The target is a four helix bundle protein from Bacteroidota.

Target sequence: MVTIKNFEDLAIWRMSREIVNQFYRDFRKCRDFGFRDQATRAGISIMNNISEGFCRGSDAEFRQFLDISKGSAGEVKNMYYIAEDQEYISGSEALLRRNKLQQLINSLSKFIKYLKSNNR

Starting nanobody, numbered sequentially: QVQLVESGGGLVQAGGSLRLSCAASGFTLPPLLDAWYRQAPGKEREWVAAIAVINGRTKYADSVKGRFTISRDNAKNTVYLQMNSLKPEDTAVYYCYVLSLDEYWGQGTQVTVSA

This is the structural model for those sequences.
């Protein structure tokens, strides 16, 4: 029995949506346009790959897209170190953002491990 | 506040059956995955069975295939492990596991299978 019919009900998708919204808020007035464009593209990639993987339907395809999402989450986490060092965001805010990214990375890692299981 | 409450463990003779339950509360969204793990004295905790909430797909460790069945009652937010044809080797503490944004573990319930 399928209990989740829409990707909007996935906790990882909802967290990715919060991350994307926070990116736009954090960098709305940032004048480093190259940094801002890359950070928001990486953030959007997290969210897009979760939804696309869900819509593909198979465990193997879902895992592949979640791997891409996890990589993009790592990229965004890294960019919050850059944002902190350039003072685009406060150190305390950057830490909160990185912690949220790490929570998502951990959840994705564990679910990807399940999807890779040889118990087919 | 998330809580996992296991029940159904006990002492049973080899060849017998037990049904473990794990009632989950405090989740605002469905989890990604429910699972059962077990740990025998002096051994590492090992995975036993899992059910992906999104599609109901189940997976089992080779040592329990055909004997154990994981299932979920979504209305009760409760996960079950039906254990049939029990062997002394199944003696362990059984832990409920839930993956959402974080990992959650139950306190464990003892299963003892006597020869």
């Amino acid at each position: 029995m399928v209990t989740i019919k829409n990707f909007e009900d996935l906790a990882i998708w909802r967290m990715s949506r919060e991350i994307v919204n926070q990116f736009y808020r954090d960098f709305r007035k940032c004048r480093d346009f190259g940094f801002r464009d890359q950070a928001t593209r990486a953030g959007i990639s997290i969210m897009n790959n979760i939804s696309e993987g869900f819509c593909r339907g198979s465990d193997a395809e879902f895992r592949q897209f979640l791997d891409i999402s996890k990589g993009s989450a790592g990229e965004v986490k890294n960019m919050y170190y850059i944002a902190e060092d350039q003072e685009y965001i406060s150190g305390s805010e950057a830490l909160l953002r990185r912690n949220k990214l790490q929570q998502l990375i951990n959840s994705l890692s564990k679910f990807i491990k399940y999807l890779k299981s040889n118990n087919r | 506040q998330v809580q996992l409450v296991e029940s159904g463990g006990g002492l049973v003779q080899a060849g017998g059956s037990l049904r473990l339950s794990c009632a989950a509360s405090g989740f605002t969204l469905p989890p990604l995955l429910d699972a059962w793990y077990r740990q025998a004295p002096g051994k590492e905790r090992e995975w036993v069975a899992a059910i992906a909430v999104i599609n109901g797909r189940t997976k089992y460790a080779d040592s329990v295939k055909g004997r154990f069945t994981i299932s979920r009652d979504n209305a009760k937010n409760t996960v079950y492990l039906q254990m049939n044809s029990l062997k002394p080797e199944d003696t362990a503490v059984y832990y409920c596991y839930v993956l959402s944004l974080d990992e959650y573990w139950g306190q464990g319930t003892q299963v003892t299978v006597s020869a």

Every structure and outcome here is a prediction, and none rests on a measurement.

## Round 1

What does L33V+L99T+E103D do to the starting nanobody, the first parent sequence?

Result: Predicted affinity falls sharply, and the parent stays. Binder L33 lay against target Y114, L99 against target K110 and F111, and E103 paired with target K110. The variant cannot be placed reliably; its shorter side chains may fall short of these partners.

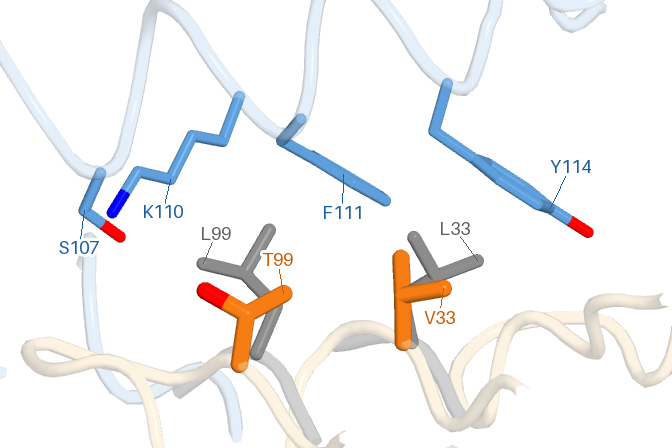
L33V and L99T near target K110, F111 and Y114, with old side chains gray, new ones orange and target residues blue. Each close-up shows one of several predicted models, with close polar atoms joined by dashes; the text follows the consensus of the predictions, so the two can differ.

## Round 2

How does V53T+N55P+L101F fare?

Result: It badly underperforms in silico and is dropped. Binder V53 only grazed the target, but N55 hydrogen-bonded to target D59, and L101 nestled among target A11, I12, M15 and Q103. No dependable pose emerges, though proline cannot donate that bond and phenylalanine may fit poorly.

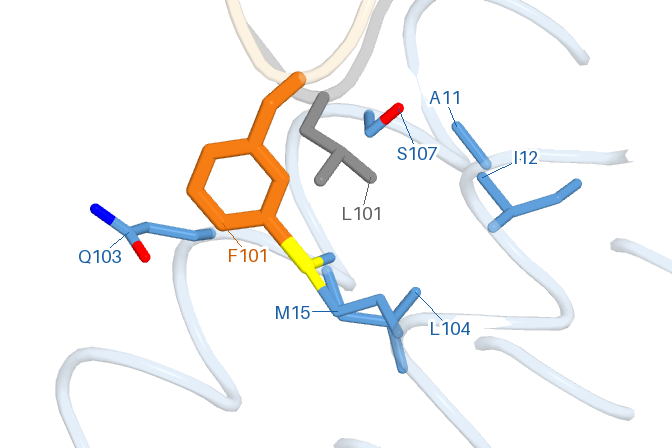
L101F among target A11, I12, M15 and Q103.

## Round 3

What follows from N55H+S100N+E103M?

Result: Computed binding goes down, so the parent stands. Binder H55 and N100 preserve hydrogen bonds to target D59 and S107, respectively. Uncharged M103 still touches target K110 but forfeits the salt bridge, a plausible cause.

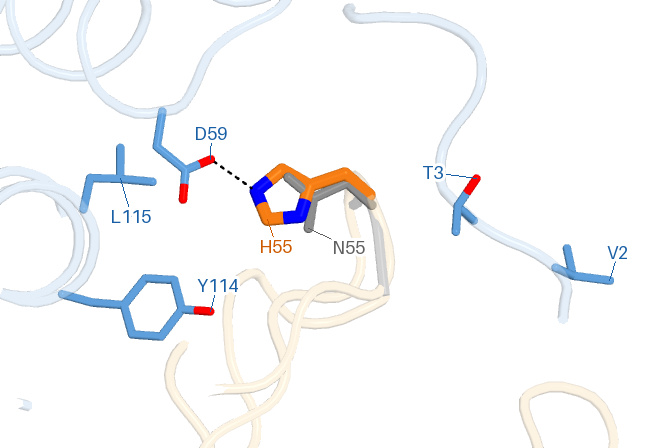
N55H near target V2, T3 and D59.

## Round 4

How does A50G+I54V+E103D compare with the parent?

Result: Predicted affinity increases, making this the parent sequence. Binder G50 trades packing against target Y114 for a backbone hydrogen bond; I51 gains one too, while A52 loses its packing there. Removing a methyl group may let the backbone approach. V54 touches target F54 as well as F62, and D103 keeps the salt bridge.

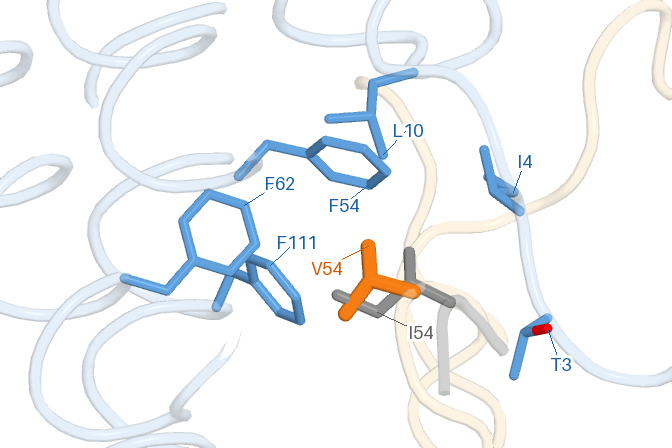
I54V beside target F54, F62 and F111.

## Round 5

What is the effect of L32I+L101M+D102S?

Result: The set is predicted to diminish binding greatly and is discarded. Binder I32 adds contact with target A11, and S102 still bonds to target Q103. M101 gains backbone hydrogen bonds but packs only against target M15, suggesting that branched leucine fills this patch better.

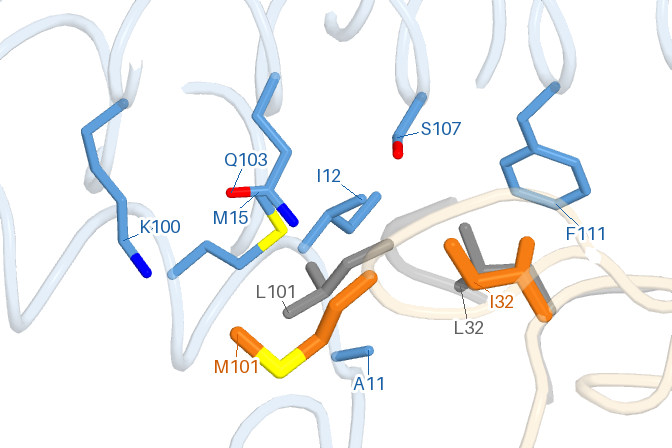
L101M and L32I near target A11, I12, M15 and F111.

## Round 6

Does L33F+Y97R+D102Q help or hurt?

Result: Predicted affinity decreases steeply, and the parent remains. Binder L33 contacted target Y114, D102 bonded to target Q103, and Y97 skimmed target K110. The variant's placement is uncertain, so crowding by phenylalanine and repulsion between arginine and lysine are only possibilities.

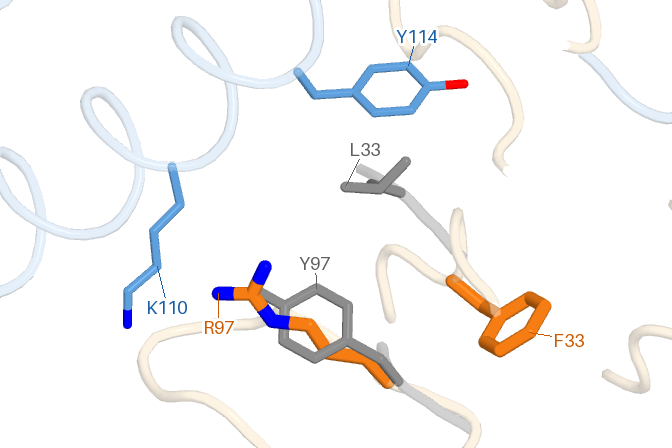
L33F and Y97R, laid onto the parent's pose, beside target K110 and Y114.

## Round 7

What happens with A52N+S100Q?

Result: The variant outperforms its parent in silico and replaces it. Where alanine made little contact, binder N52 hydrogen-bonds to target D59 and rests against target F111, so a small amide seems to suit this spot. Q100 reaches target A11. Binder V54 and L101 gain backbone bonds to target I4 and S107, respectively, while I51 loses its own.

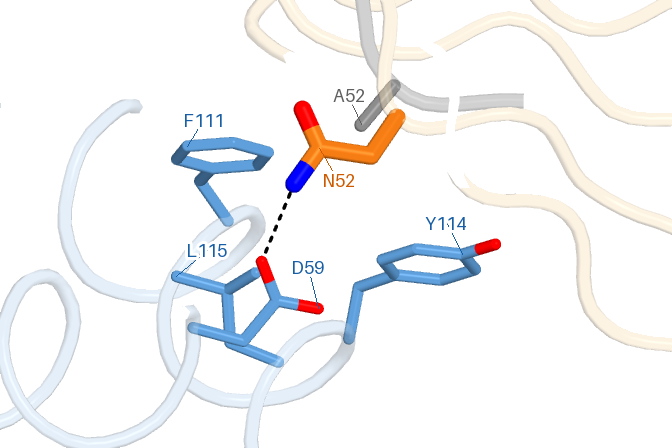
A52N near target D59, F111 and Y114.

## Round 8

How does L32N+L101R perform?

Result: Computed binding goes far down, and neither swap is kept. Both positions lose target I12, and R101 also leaves target A11 and Q103. Its new salt bridge to target E18 apparently cannot repay the lost hydrophobic packing.

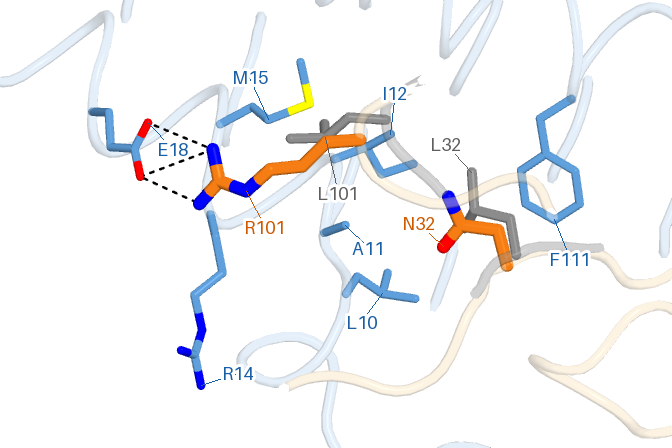
L101R and L32N near target I12, M15, E18 and F111.

## Round 9

What comes of D34N+Q100G+D103E?

Result: Predicted affinity rises, and all three swaps carry forward. Binder position 34 has no stable contact before or after. G100 gives up target A11 but keeps its backbone bond to target S107, while L101 loses its own. E103 retains the salt bridge. These contacts do not explain the gain.

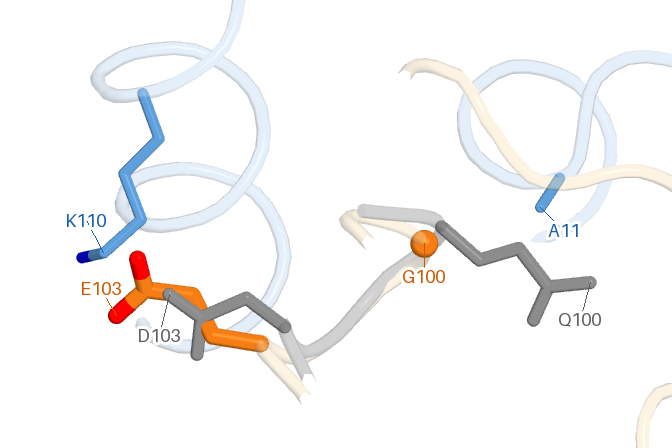
Q100G and D103E with target A11 and K110.

## Round 10

Where does L32A+R57A+D102G lead?

Result: Predicted affinity falls markedly, leaving the parent in place. Binder A32 loses target I12, A57 loses the salt bridge to target D59, and G102 bonds to target S107 instead of Q103. L101 also sheds contacts. The trimming probably removes several supports at once.

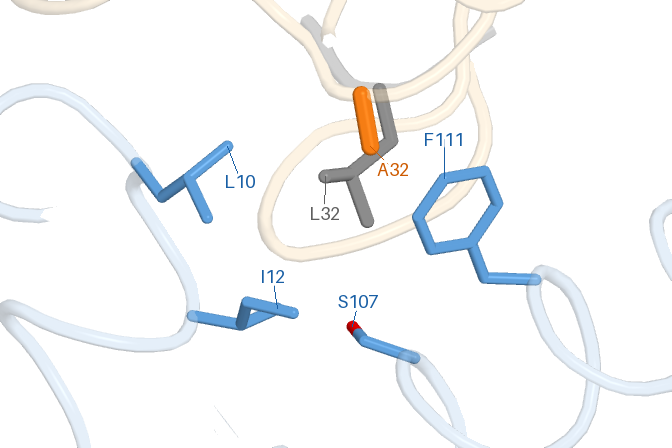
L32A near target I12 and F111.

## Round 11

How does P30T+N55T+G56F rank?

Result: It underperforms in silico and is set aside. Binder T30 adds backbone bonds to target D9 and A11, and T55 still bonds to target D59. However, positions 56 and 54 lose their backbone pairing with target V2 and I4, which may outweigh the gains.

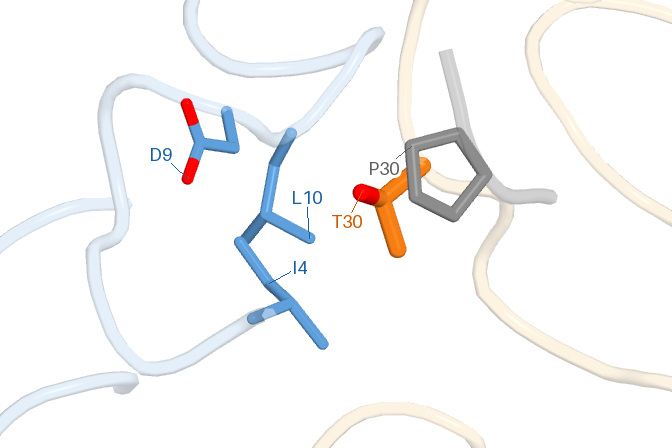
P30T beside target I4, D9 and L10.

## Round 12

What does G50A+N52Q+N55T bring?

Result: Predicted affinity decreases greatly, so the parent is retained. Binder Q52 still bonds to target D59, but T55 does not. A50 exchanges the backbone bond to target Y114 for packing. Either lost bond could contribute.

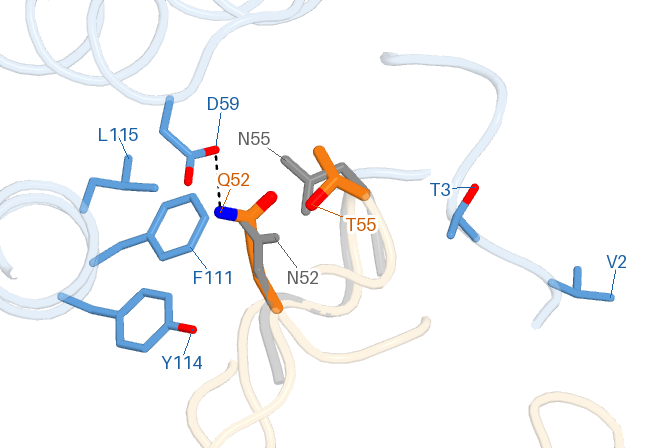
N52Q and N55T near target T3, D59, F111 and Y114.

## Round 13

What about L33I+G50A+N55T?

Result: These swaps are predicted to diminish binding severely and are not adopted. Binder I33 adds contact with target F111, while N52 loses it. Positions 50 and 55 again give up their hydrogen bonds, and new contacts elsewhere seem unable to compensate.

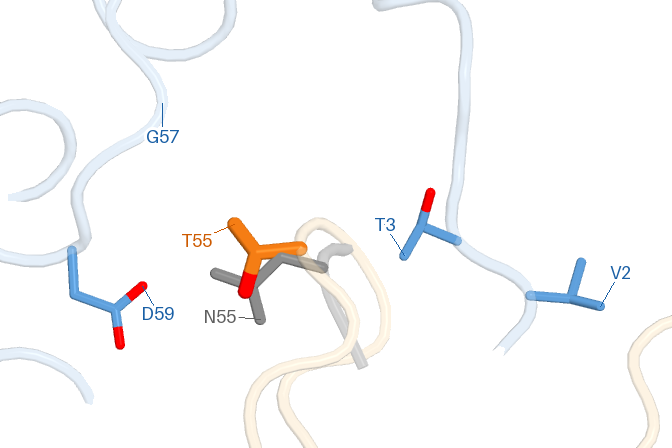
N55T near target T3, G57 and D59.

## Round 14

Which way does L32P+G56Y+L101I move the prediction?

Result: Computed binding goes down sharply, and the parent holds. Both binder leucines touched target I12, and G56 paired with the backbone of target V2. With no trustworthy pose the cause is unclear, though adding proline and removing glycine could distort the loops.

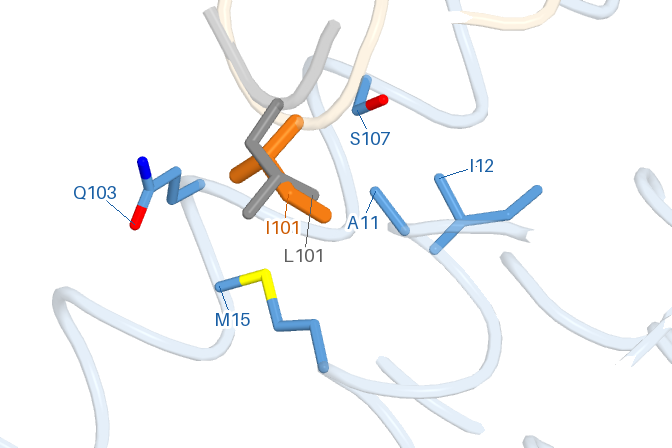
L101I among target A11, I12, M15 and Q103.

## Round 15

How does L32I+V53F+N55Y turn out?

Result: It underperforms in silico by a wide margin and is rejected. Binder Y55 spreads over target G57, S58, D59 and F62, but hydrogen-bonds to nearby backbone instead of target D59. F53 takes over V54's bond to target I4, and I32 loses target I12. Broader contact apparently cannot replace the specific interactions lost.

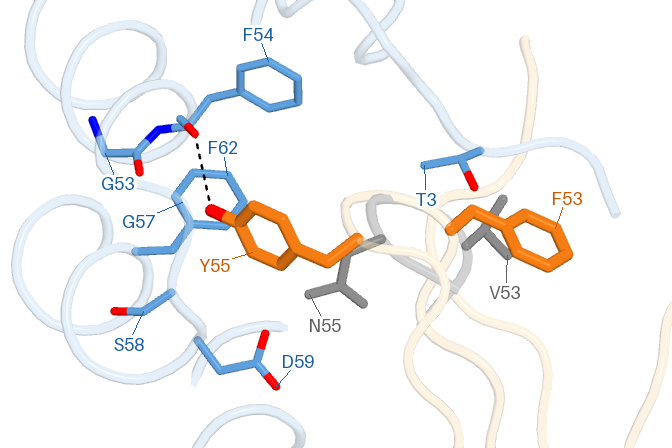
N55Y and V53F near target G57, S58, D59 and F62.

## Round 16

What is the outcome of L32V+G50V+L101Y?

Result: Predicted affinity falls steeply, and the parent is unchanged. No reliable pose is found. Binder V50 may obstruct glycine's close approach to target Y114, while V32 and Y101 may fit around target I12 less well than the leucines.

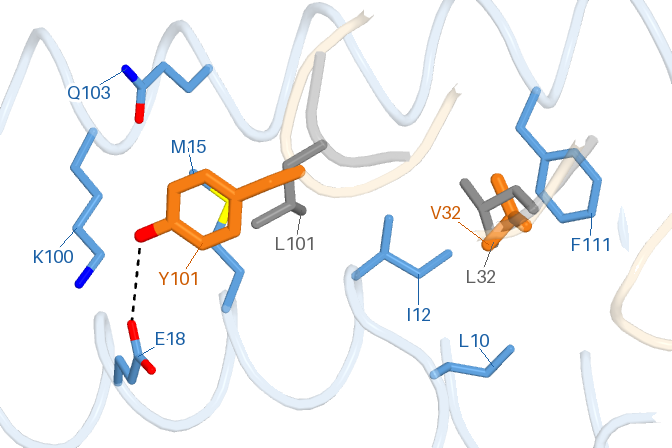
L101Y and L32V near target I12, M15 and F111.

## The final design

The best design comes from round 9. It carries D34N+A50G+A52N+I54V+S100G, far outperforms the start in silico, and has a confidently predicted interface.

Final sequence: QVQLVESGGGLVQAGGSLRLSCAASGFTLPPLLNAWYRQAPGKEREWVAGINVVNGRTKYADSVKGRFTISRDNAKNTVYLQMNSLKPEDTAVYYCYVLGLDEYWGQGTQVTVSA

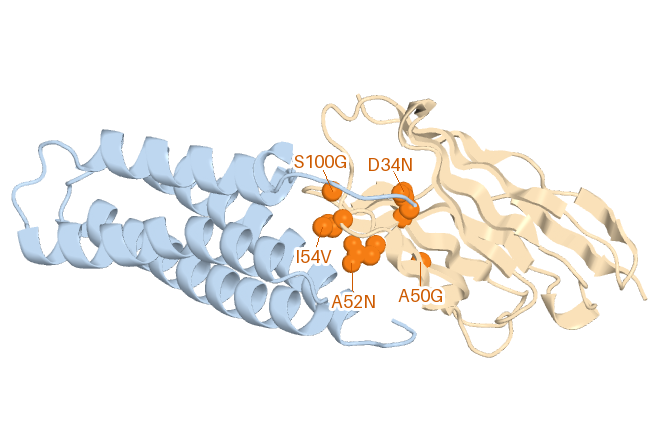
The final complex, with the target pale blue, the binder pale orange and side chains that differ from the start as orange spheres.

## What this target wants

No swap was tried alone, so these preferences are inferred. The predictions favor leucines at binder positions 32 and 101, covering the hydrophobic patch around target I12, with L33 and L99 against target Y114 and F111. They favor compact residues at binder 50 and 54: glycine beside target Y114, and valine among target F54, F62 and F111.

For polar contacts, they favor binder N52, N55 and R57 around target D59, an acidic binder residue 103 facing target K110, and binder D102 bonding to target Q103. Binder V54 and G56 pair with the backbone of the target's N-terminal loop, while binder position 100 bonds through its backbone and needs no side chain.

The predictions argue against replacing binder L32, L101 or N55, enlarging G50 or G56, or giving up either salt bridge, even in exchange for new contacts.